# A helical minibinder against a tail assembly protein

The binder covered a mostly helical surface of a tail assembly protein, where a strip of nonpolar side chains ran between polar and acidic residues and continued onto a loop. The binder, an 85-residue miniprotein, laid its third helix along this strip, while its first two helices reached the margins.

Target sequence: MKASEIIRTEKNSYRFKIKYSTLCDLREMGVDLMSEKGSKELQNDPTKFRLVFWKGLEAGEMRKFEKEEAFDIFDEVMEEVGPEEFAQIIPKALAIKTKPSKN

Starting binder sequence: MNKKEQQQVIENMNKDYAEEKAKAEKVEKMEDEDLKDKKIEELKEAQEEFIKKQQRKAKKNGHVIFDIMIVAIQYELLIIRVANS

Modelled complex:
Amino acid sequence: MKASEIIRTEKNSYRFKIKYSTLCDLREMGVDLMSEKGSKELQNDPTKFRLVFWKGLEAGEMRKFEKEEAFDIFDEVMEEVGPEEFAQIIPKALAIKTKPSKN
Amino acid sequence: MNKKEQQQVIENMNKDYAEEKAKAEKVEKMEDEDLKDKKIEELKEAQEEFIKKQQRKAKKNGHVIFDIMIVAIQYELLIIRVANS
């Protein structure tokens, strides 16, 4: 099982994780990251990426957040960590099971 | 960066990703398990380089960077699919 990624700002630490259930919940909300067509339809729409962050924060912190609270945290992360560093975290935050090594 | 330039960078990113996907699909079909495992590690390295390349082209433009994050998720799901094949 992959652990949550930890996002550190000056005053806070936030766990961020994308589970399979996270992807399913997002798909039910109209944010389909499980298909290429759905992902391409999200391009040029940064408001939907905040929804991805919101649900990833809930999965990582293992609690519910109000939308506005999660969006404030997103703003904090983007100001202090930056979108470029956060983009490198994204693949590591995917906690989806892979097969054990065959060797 | 103007909107036409943003769109061109995003279109080029999608073309670059299609090439990465084609490489991953060839790895997915491999029958030699030891070679396949080595190629999967190479895909993980290629993903990191793909993200860095696209970030350099984005020139800190926020719209382009968010699109890179979406494609990075797609790329990771692709690698997971190959690893599970």

All structures and binding effects were predicted by a model, and experiments might show otherwise. Each step mutated the working design, meaning the best binder up to that point.

## Step 1: D67A

Asp67, in the binder's third helix, lay against target Gln43. Its mutation to alanine was predicted to be strongly advantageous, and it entered the working design. Ala67 still touched Gln43, which now also met binder Val71 and formed a backbone hydrogen bond with binder His63. Removing a carboxylate that is costly to bury probably let the helix settle more closely.

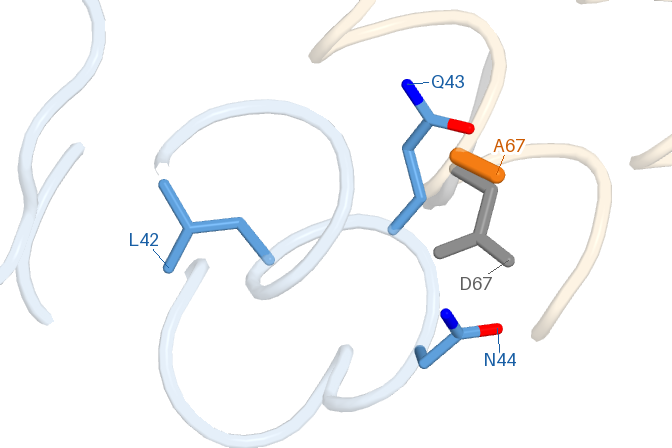
D67A beside target Leu42, Gln43 and Asn44, with the old side chain gray, the new one orange and target residues blue. Only one of the repeated predictions is pictured each time, with dashes for its possible hydrogen bonds; a bond that most other predictions lack is treated as absent in the text.

## Step 2: D37E and I73F

Asp37, in the second helix, had no lasting partner, while Ile73, in the third, touched target Leu33, Ile90 and Leu94. The pair was predicted to be damaging and was dropped. Glu37 hydrogen-bonded to target Ser101 and Phe73 added target Ile18, but binder Leu77 lost target Leu23. The ring may have crowded its neighbours, although neither mutation was tested alone.

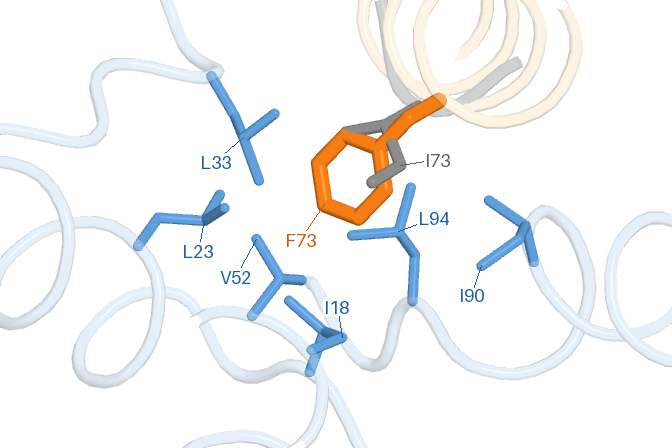
I73F among target Ile18, Leu23, Leu33, Ile90 and Leu94.

## Step 3: I70E

Ile70, in the third helix, sat among target Leu33, Ser39, Leu42, Gln43 and Phe49. Glutamate here was predicted to be damaging, so isoleucine stayed. Glu70 formed hydrogen bonds to Ser39 and Gln43 but lost Leu33, and binder His63 and Val71 gave up their links to Gln43. The new bonds probably did not repay the cost of placing a charge beside leucine and phenylalanine.

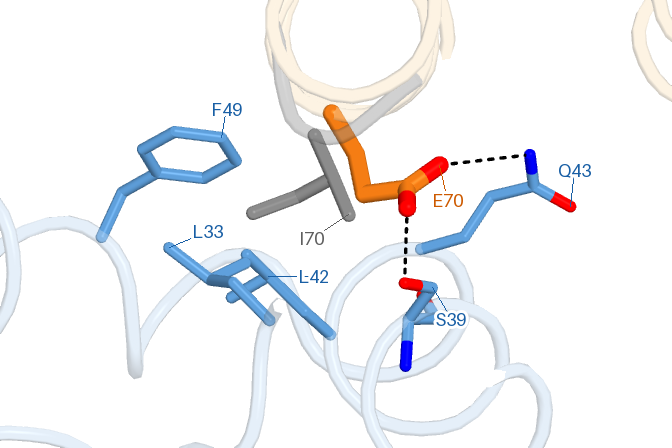
I70E with target Leu33, Ser39, Leu42, Gln43 and Phe49.

## Step 4: M69L and I70T

Met69 reached target Phe49, Pro83, Phe86, Ala87 and Ile90, next to the site that held binder Ile70. Mutating both was predicted to be severely damaging, and neither change was kept. Leu69 lost target Pro83 and Ile90, while Thr70 lost target Leu33 and Phe49. A smaller, more polar residue at 70 plausibly suited that site poorly, but leucine's branched shape may also have contributed.

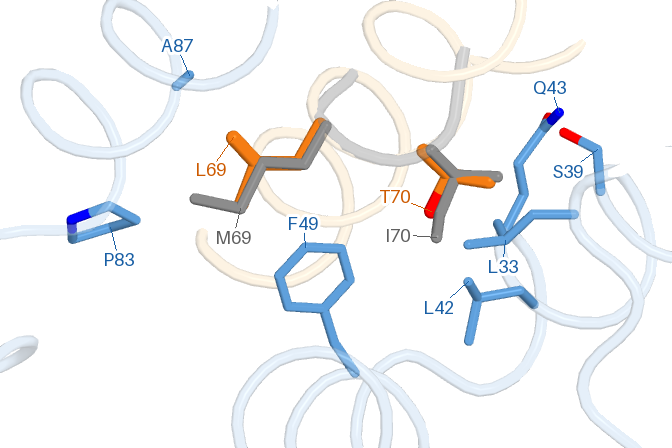
M69L and I70T near target Leu33, Leu42, Phe49, Pro83 and Ala87.

## Step 5: I73V and E76F

Ile73 contacted target Leu33, Ile90 and Leu94, and binder Glu76, a turn further along, shared Leu94. The prediction for this pair was strongly damaging, leaving the working design unchanged. Val73 retained only Leu33, while Phe76 lay against target Leu94 and Ile96. Shortening residue 73 may have left a gap for which an aromatic ring nearby could not compensate.

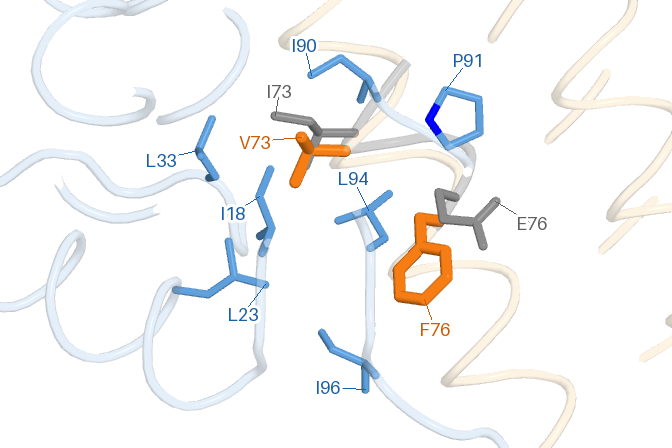
I73V and E76F with target Leu33, Ile90, Leu94 and Ile96.

## Step 6: K21R and I80W

Lys21, in the first helix, rested on target Glu36 and formed a salt bridge with it. Ile80, late in the third, met target loop residues Ile96 and Thr98. Together the mutations were predicted to be damaging and were set aside. Arg21 kept the salt bridge without the close packing, and Trp80 kept its partners while adding a hydrogen bond to the backbone of target Lys97. These contacts did not clearly explain the result.

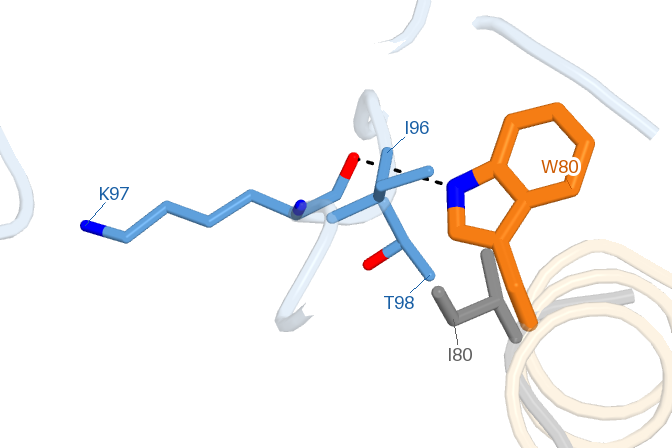
I80W beside target Ile96, Lys97 and Thr98.

## Step 7: I70N and A83E

Ile70 occupied the site between target Leu33, Leu42 and Phe49, and Ala83, near the binder's C terminus, touched target Thr98. This variant was predicted to be highly damaging and was discarded. Asn70 hydrogen-bonded to target Ser39 but lost Leu33, Gln43 and Phe49. Glu83 found no stable partner, and binder Ile80 and Asn84 lost contacts with the target loop. Loosening in either region could have been responsible.

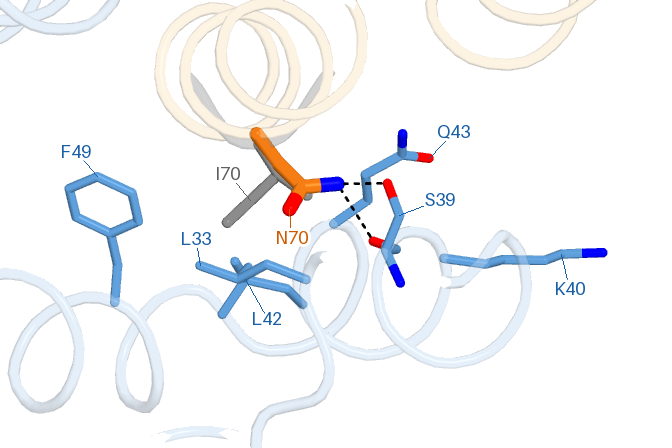
I70N among target Leu33, Ser39, Leu42, Gln43 and Phe49.

## Step 8: M69I and I80P

Met69 spanned the patch around target Phe49 and Ala87, while Ile80 lay on target Ile96 and Thr98. Their replacement was predicted to be very damaging and was not carried forward. Ile69 lost target Pro83 and Phe86. Pro80 still touched the loop, but the distant salt bridge from binder Lys21 to target Glu36 disappeared. Proline lacks the amide hydrogen that a helix relies on and may have distorted the binder, though its effect was not isolated.

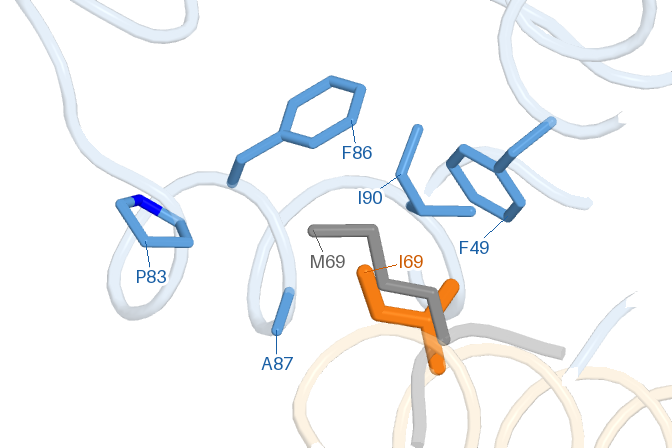
M69I with target Phe49, Pro83, Phe86, Ala87 and Ile90.

## Step 9: K60G

Lys60, in the loop before the third helix, only grazed target Glu84. Glycine was predicted to be tolerated, with no real gain, so lysine remained. Gly60 was just as marginal a neighbour of Glu84, suggesting that the opposite charges had contributed little.

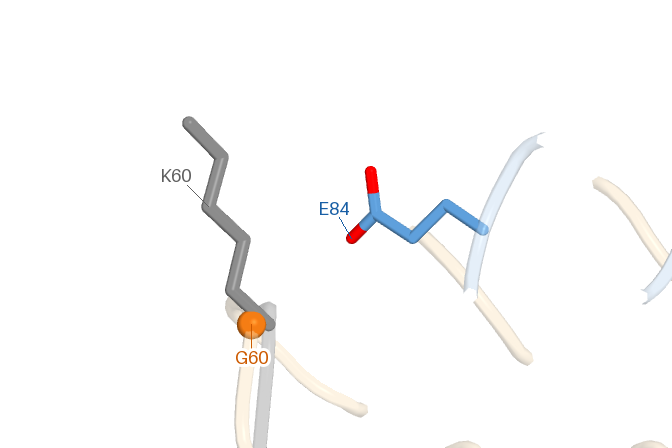
K60G near target Glu84.

## Step 10: G62L and A72L

Gly62, at the start of the third helix, made no consistent contact, and Ala72 brushed target Pro91. The double mutation was predicted to be advantageous, and both leucines joined the working design. Leu62 reached target Pro83 and Leu72 met target Ala87 and Ile90, although some contacts lapsed, including that of binder Phe66 with target Phe49. Added nonpolar surface or a steadier helix without glycine could explain the gain.

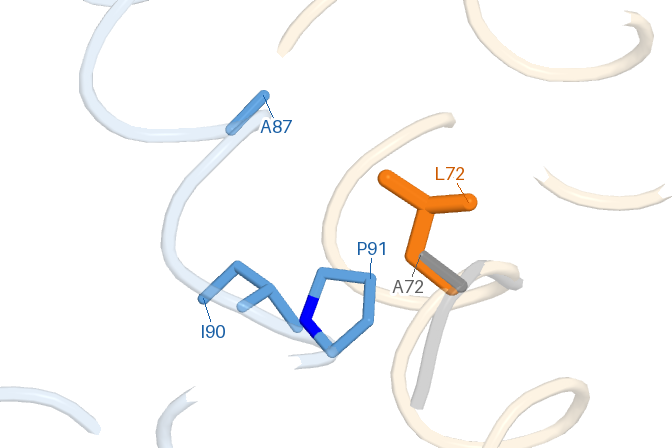
A72L beside target Ala87, Ile90 and Pro91.

## Step 11: E76K

Glu76 now lay against target Pro91 and Leu94. Reversing its charge was predicted to be tolerated, but brought no advantage and was not adopted. Lys76 kept both partners and hydrogen-bonded to the Pro91 backbone, while binder Leu72 and Leu77 lost contacts. The position seemed to use the side chain's hydrocarbon stem more than its charge.

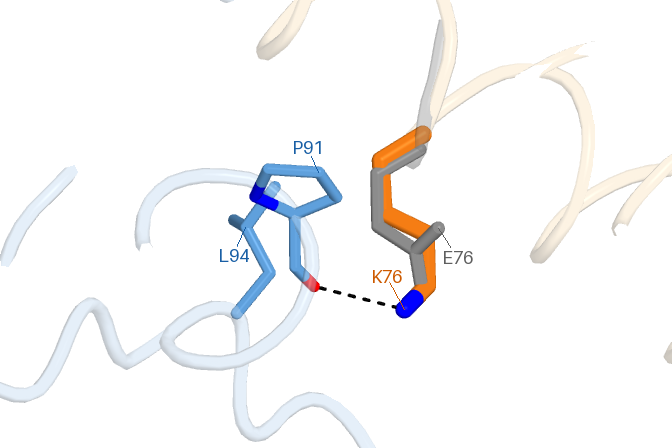
E76K with target Pro91 and Leu94.

## Step 12: V71T

Val71, in the third helix, made only glancing contact with target Gln43. Threonine, of similar shape, was predicted to be tolerated, and the working design stood. Thr71 gained a hydrogen bond to Gln43, which perhaps merely replaced bonds to water.

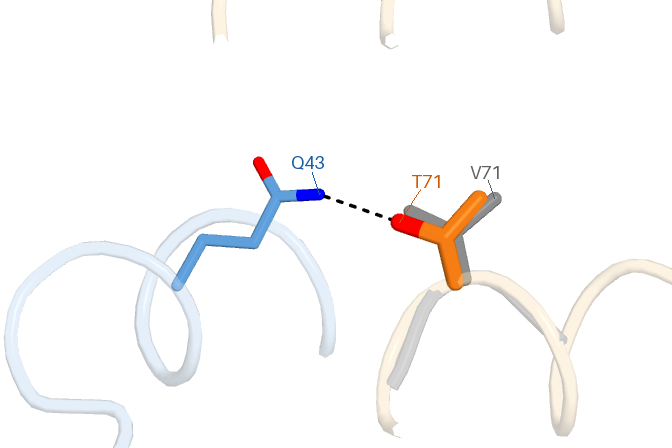
V71T next to target Gln43.

## Step 13: N14T

Asn14, in the first helix, hydrogen-bonded to target Gln43. The mutation was predicted to be damaging, and asparagine was retained. Thr14 also bonded to Gln43, so the local contacts offered no clear cause. A shorter, branched side chain may have made that bond with poorer geometry.

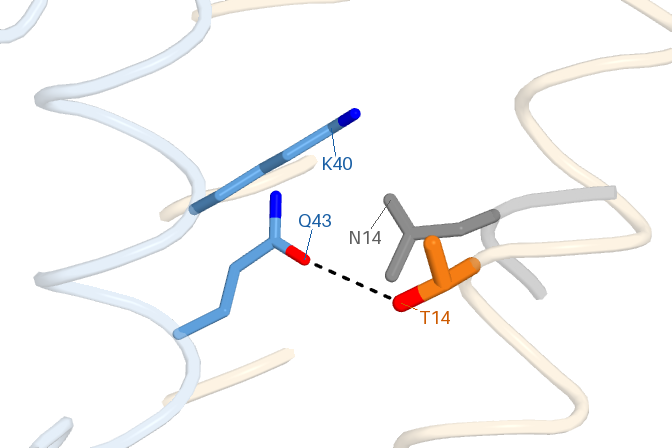
N14T near target Lys40 and Gln43.

## Step 14: F66H

Phe66, early in the third helix, nestled against target Pro46, Phe74 and Met78. Histidine in its place was predicted to be damaging and was rejected. His66 touched Pro46 and hydrogen-bonded to its backbone but lost Phe74 and Met78. This nonpolar patch apparently preferred the larger, more hydrophobic ring.

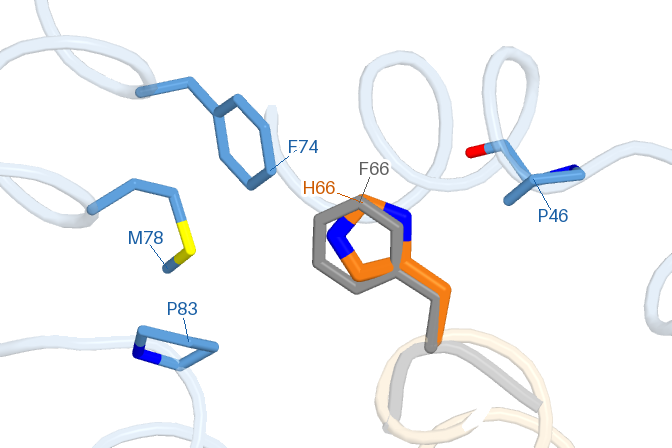
F66H with target Pro46, Phe74, Met78 and Pro83.

## Step 15: Q55L

Gln55, in the second helix, formed hydrogen bonds to target Gln88 and the backbone of target Glu84. Leucine was predicted to be advantageous and passed into the working design. Leu55 rested against the same residues without those bonds. Glutamate and glutamine have nonpolar stems, and covering them may have been worth more than hydrogen bonds that competed with water.

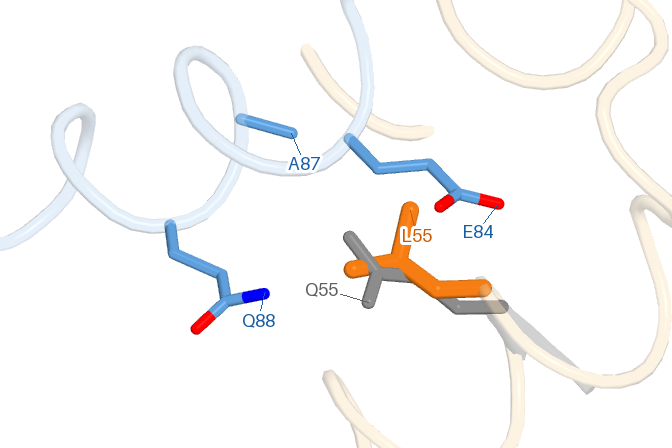
Q55L beside target Glu84, Ala87 and Gln88.

## Step 16: M69A and L72A

Met69 touched target Phe49, Pro83, Phe86, Ala87 and Ile90, and binder Leu72 shared Ala87 and Ile90. Trimming both to alanine, which restored the starting residue at 72, was predicted to be advantageous, and the pair was kept. Ala69 retained Phe49 and Ala87, and Ala72 met target Pro91. Binder Phe66 regained target Phe49, while binder His63 and Ala67 re-engaged target Gln43. Less bulk probably let the helix seat better, though neither mutation could be credited alone.

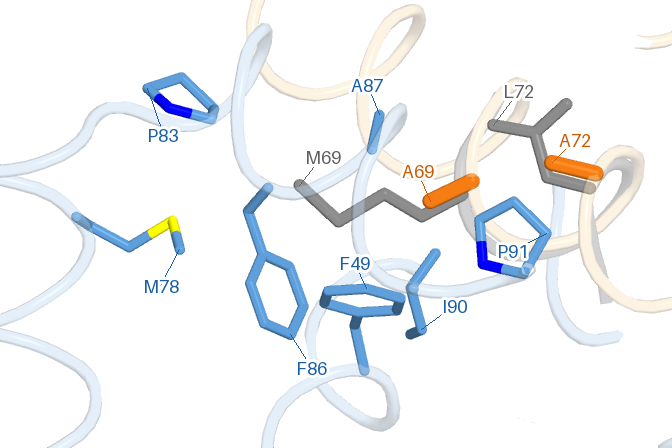
M69A and L72A with target Phe49, Pro83, Ala87, Ile90 and Pro91.

## Step 17: K60R and I70V

Lys60 lay at the fringe of target Glu84, and Ile70 touched target Leu33, Ser39, Leu42, Gln43 and Phe49. The combination was predicted to be tolerated and did not displace the working design. Arg60 stayed peripheral, and Val70 lost only Leu33. Set beside the polar replacements, this suggested that nonpolar character mattered more at 70 than full length.

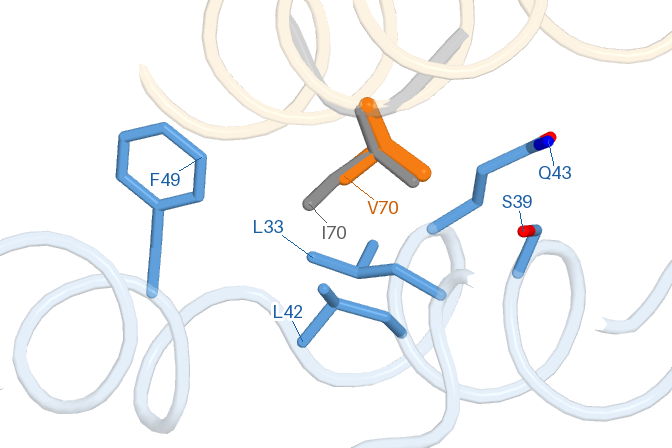
I70V among target Leu33, Ser39, Leu42, Gln43 and Phe49.

## The final design

The best design came from step 16 and differed from the start by Q55L, G62L, D67A and M69A. It ranked far above the starting design in predicted binding, and its interface was modelled with confidence.

Final binder sequence: MNKKEQQQVIENMNKDYAEEKAKAEKVEKMEDEDLKDKKIEELKEAQEEFIKKQLRKAKKNLHVIFAIAIVAIQYELLIIRVANS

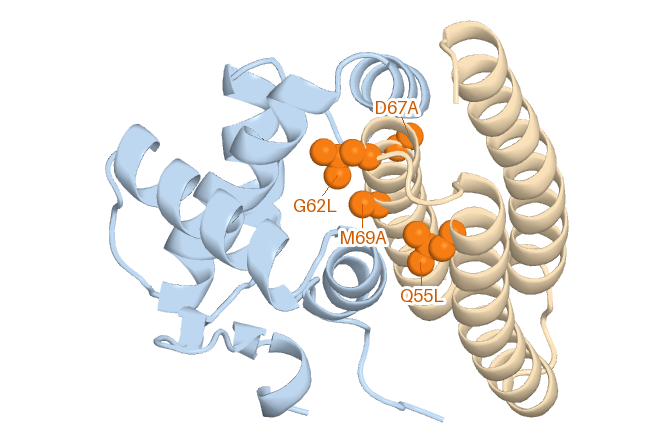
The final complex, with the target pale blue, the binder pale orange and side chains that differ from the start as orange spheres.

## What this target wants from a binder

The predictions favored a closely seated helix with a nonpolar face. Binder Phe66 covered target Pro46, Phe49, Phe74 and Met78, isoleucine or valine at 70 filled the site by target Leu42, and binder Ile73 met target Leu33, Ile90 and Leu94. Binder Leu77 and Ile80 extended this face toward the target loop, where binder Asn84 and Ser85 made hydrogen bonds. Between the large residues, alanine was favored at 67 and jointly at 69 and 72.

At the margins, the predictions favored leucine at binder position 55 and asparagine over threonine at 14. The best design also had Leu62, which was never tested alone, and kept the salt bridge from Lys21 to target Glu36. Binder positions 60, 71 and 76 accepted some changes without benefit.

The predictions disfavored aspartate at 67, histidine at 66 and polar residues at 70, even where a replacement added hydrogen bonds. Variants that resized Ile73 or put tryptophan or proline at 80 also fared worse, though each carried a second mutation. Overall, the fit of the whole helix appeared to matter more than extra contacts from any one side chain.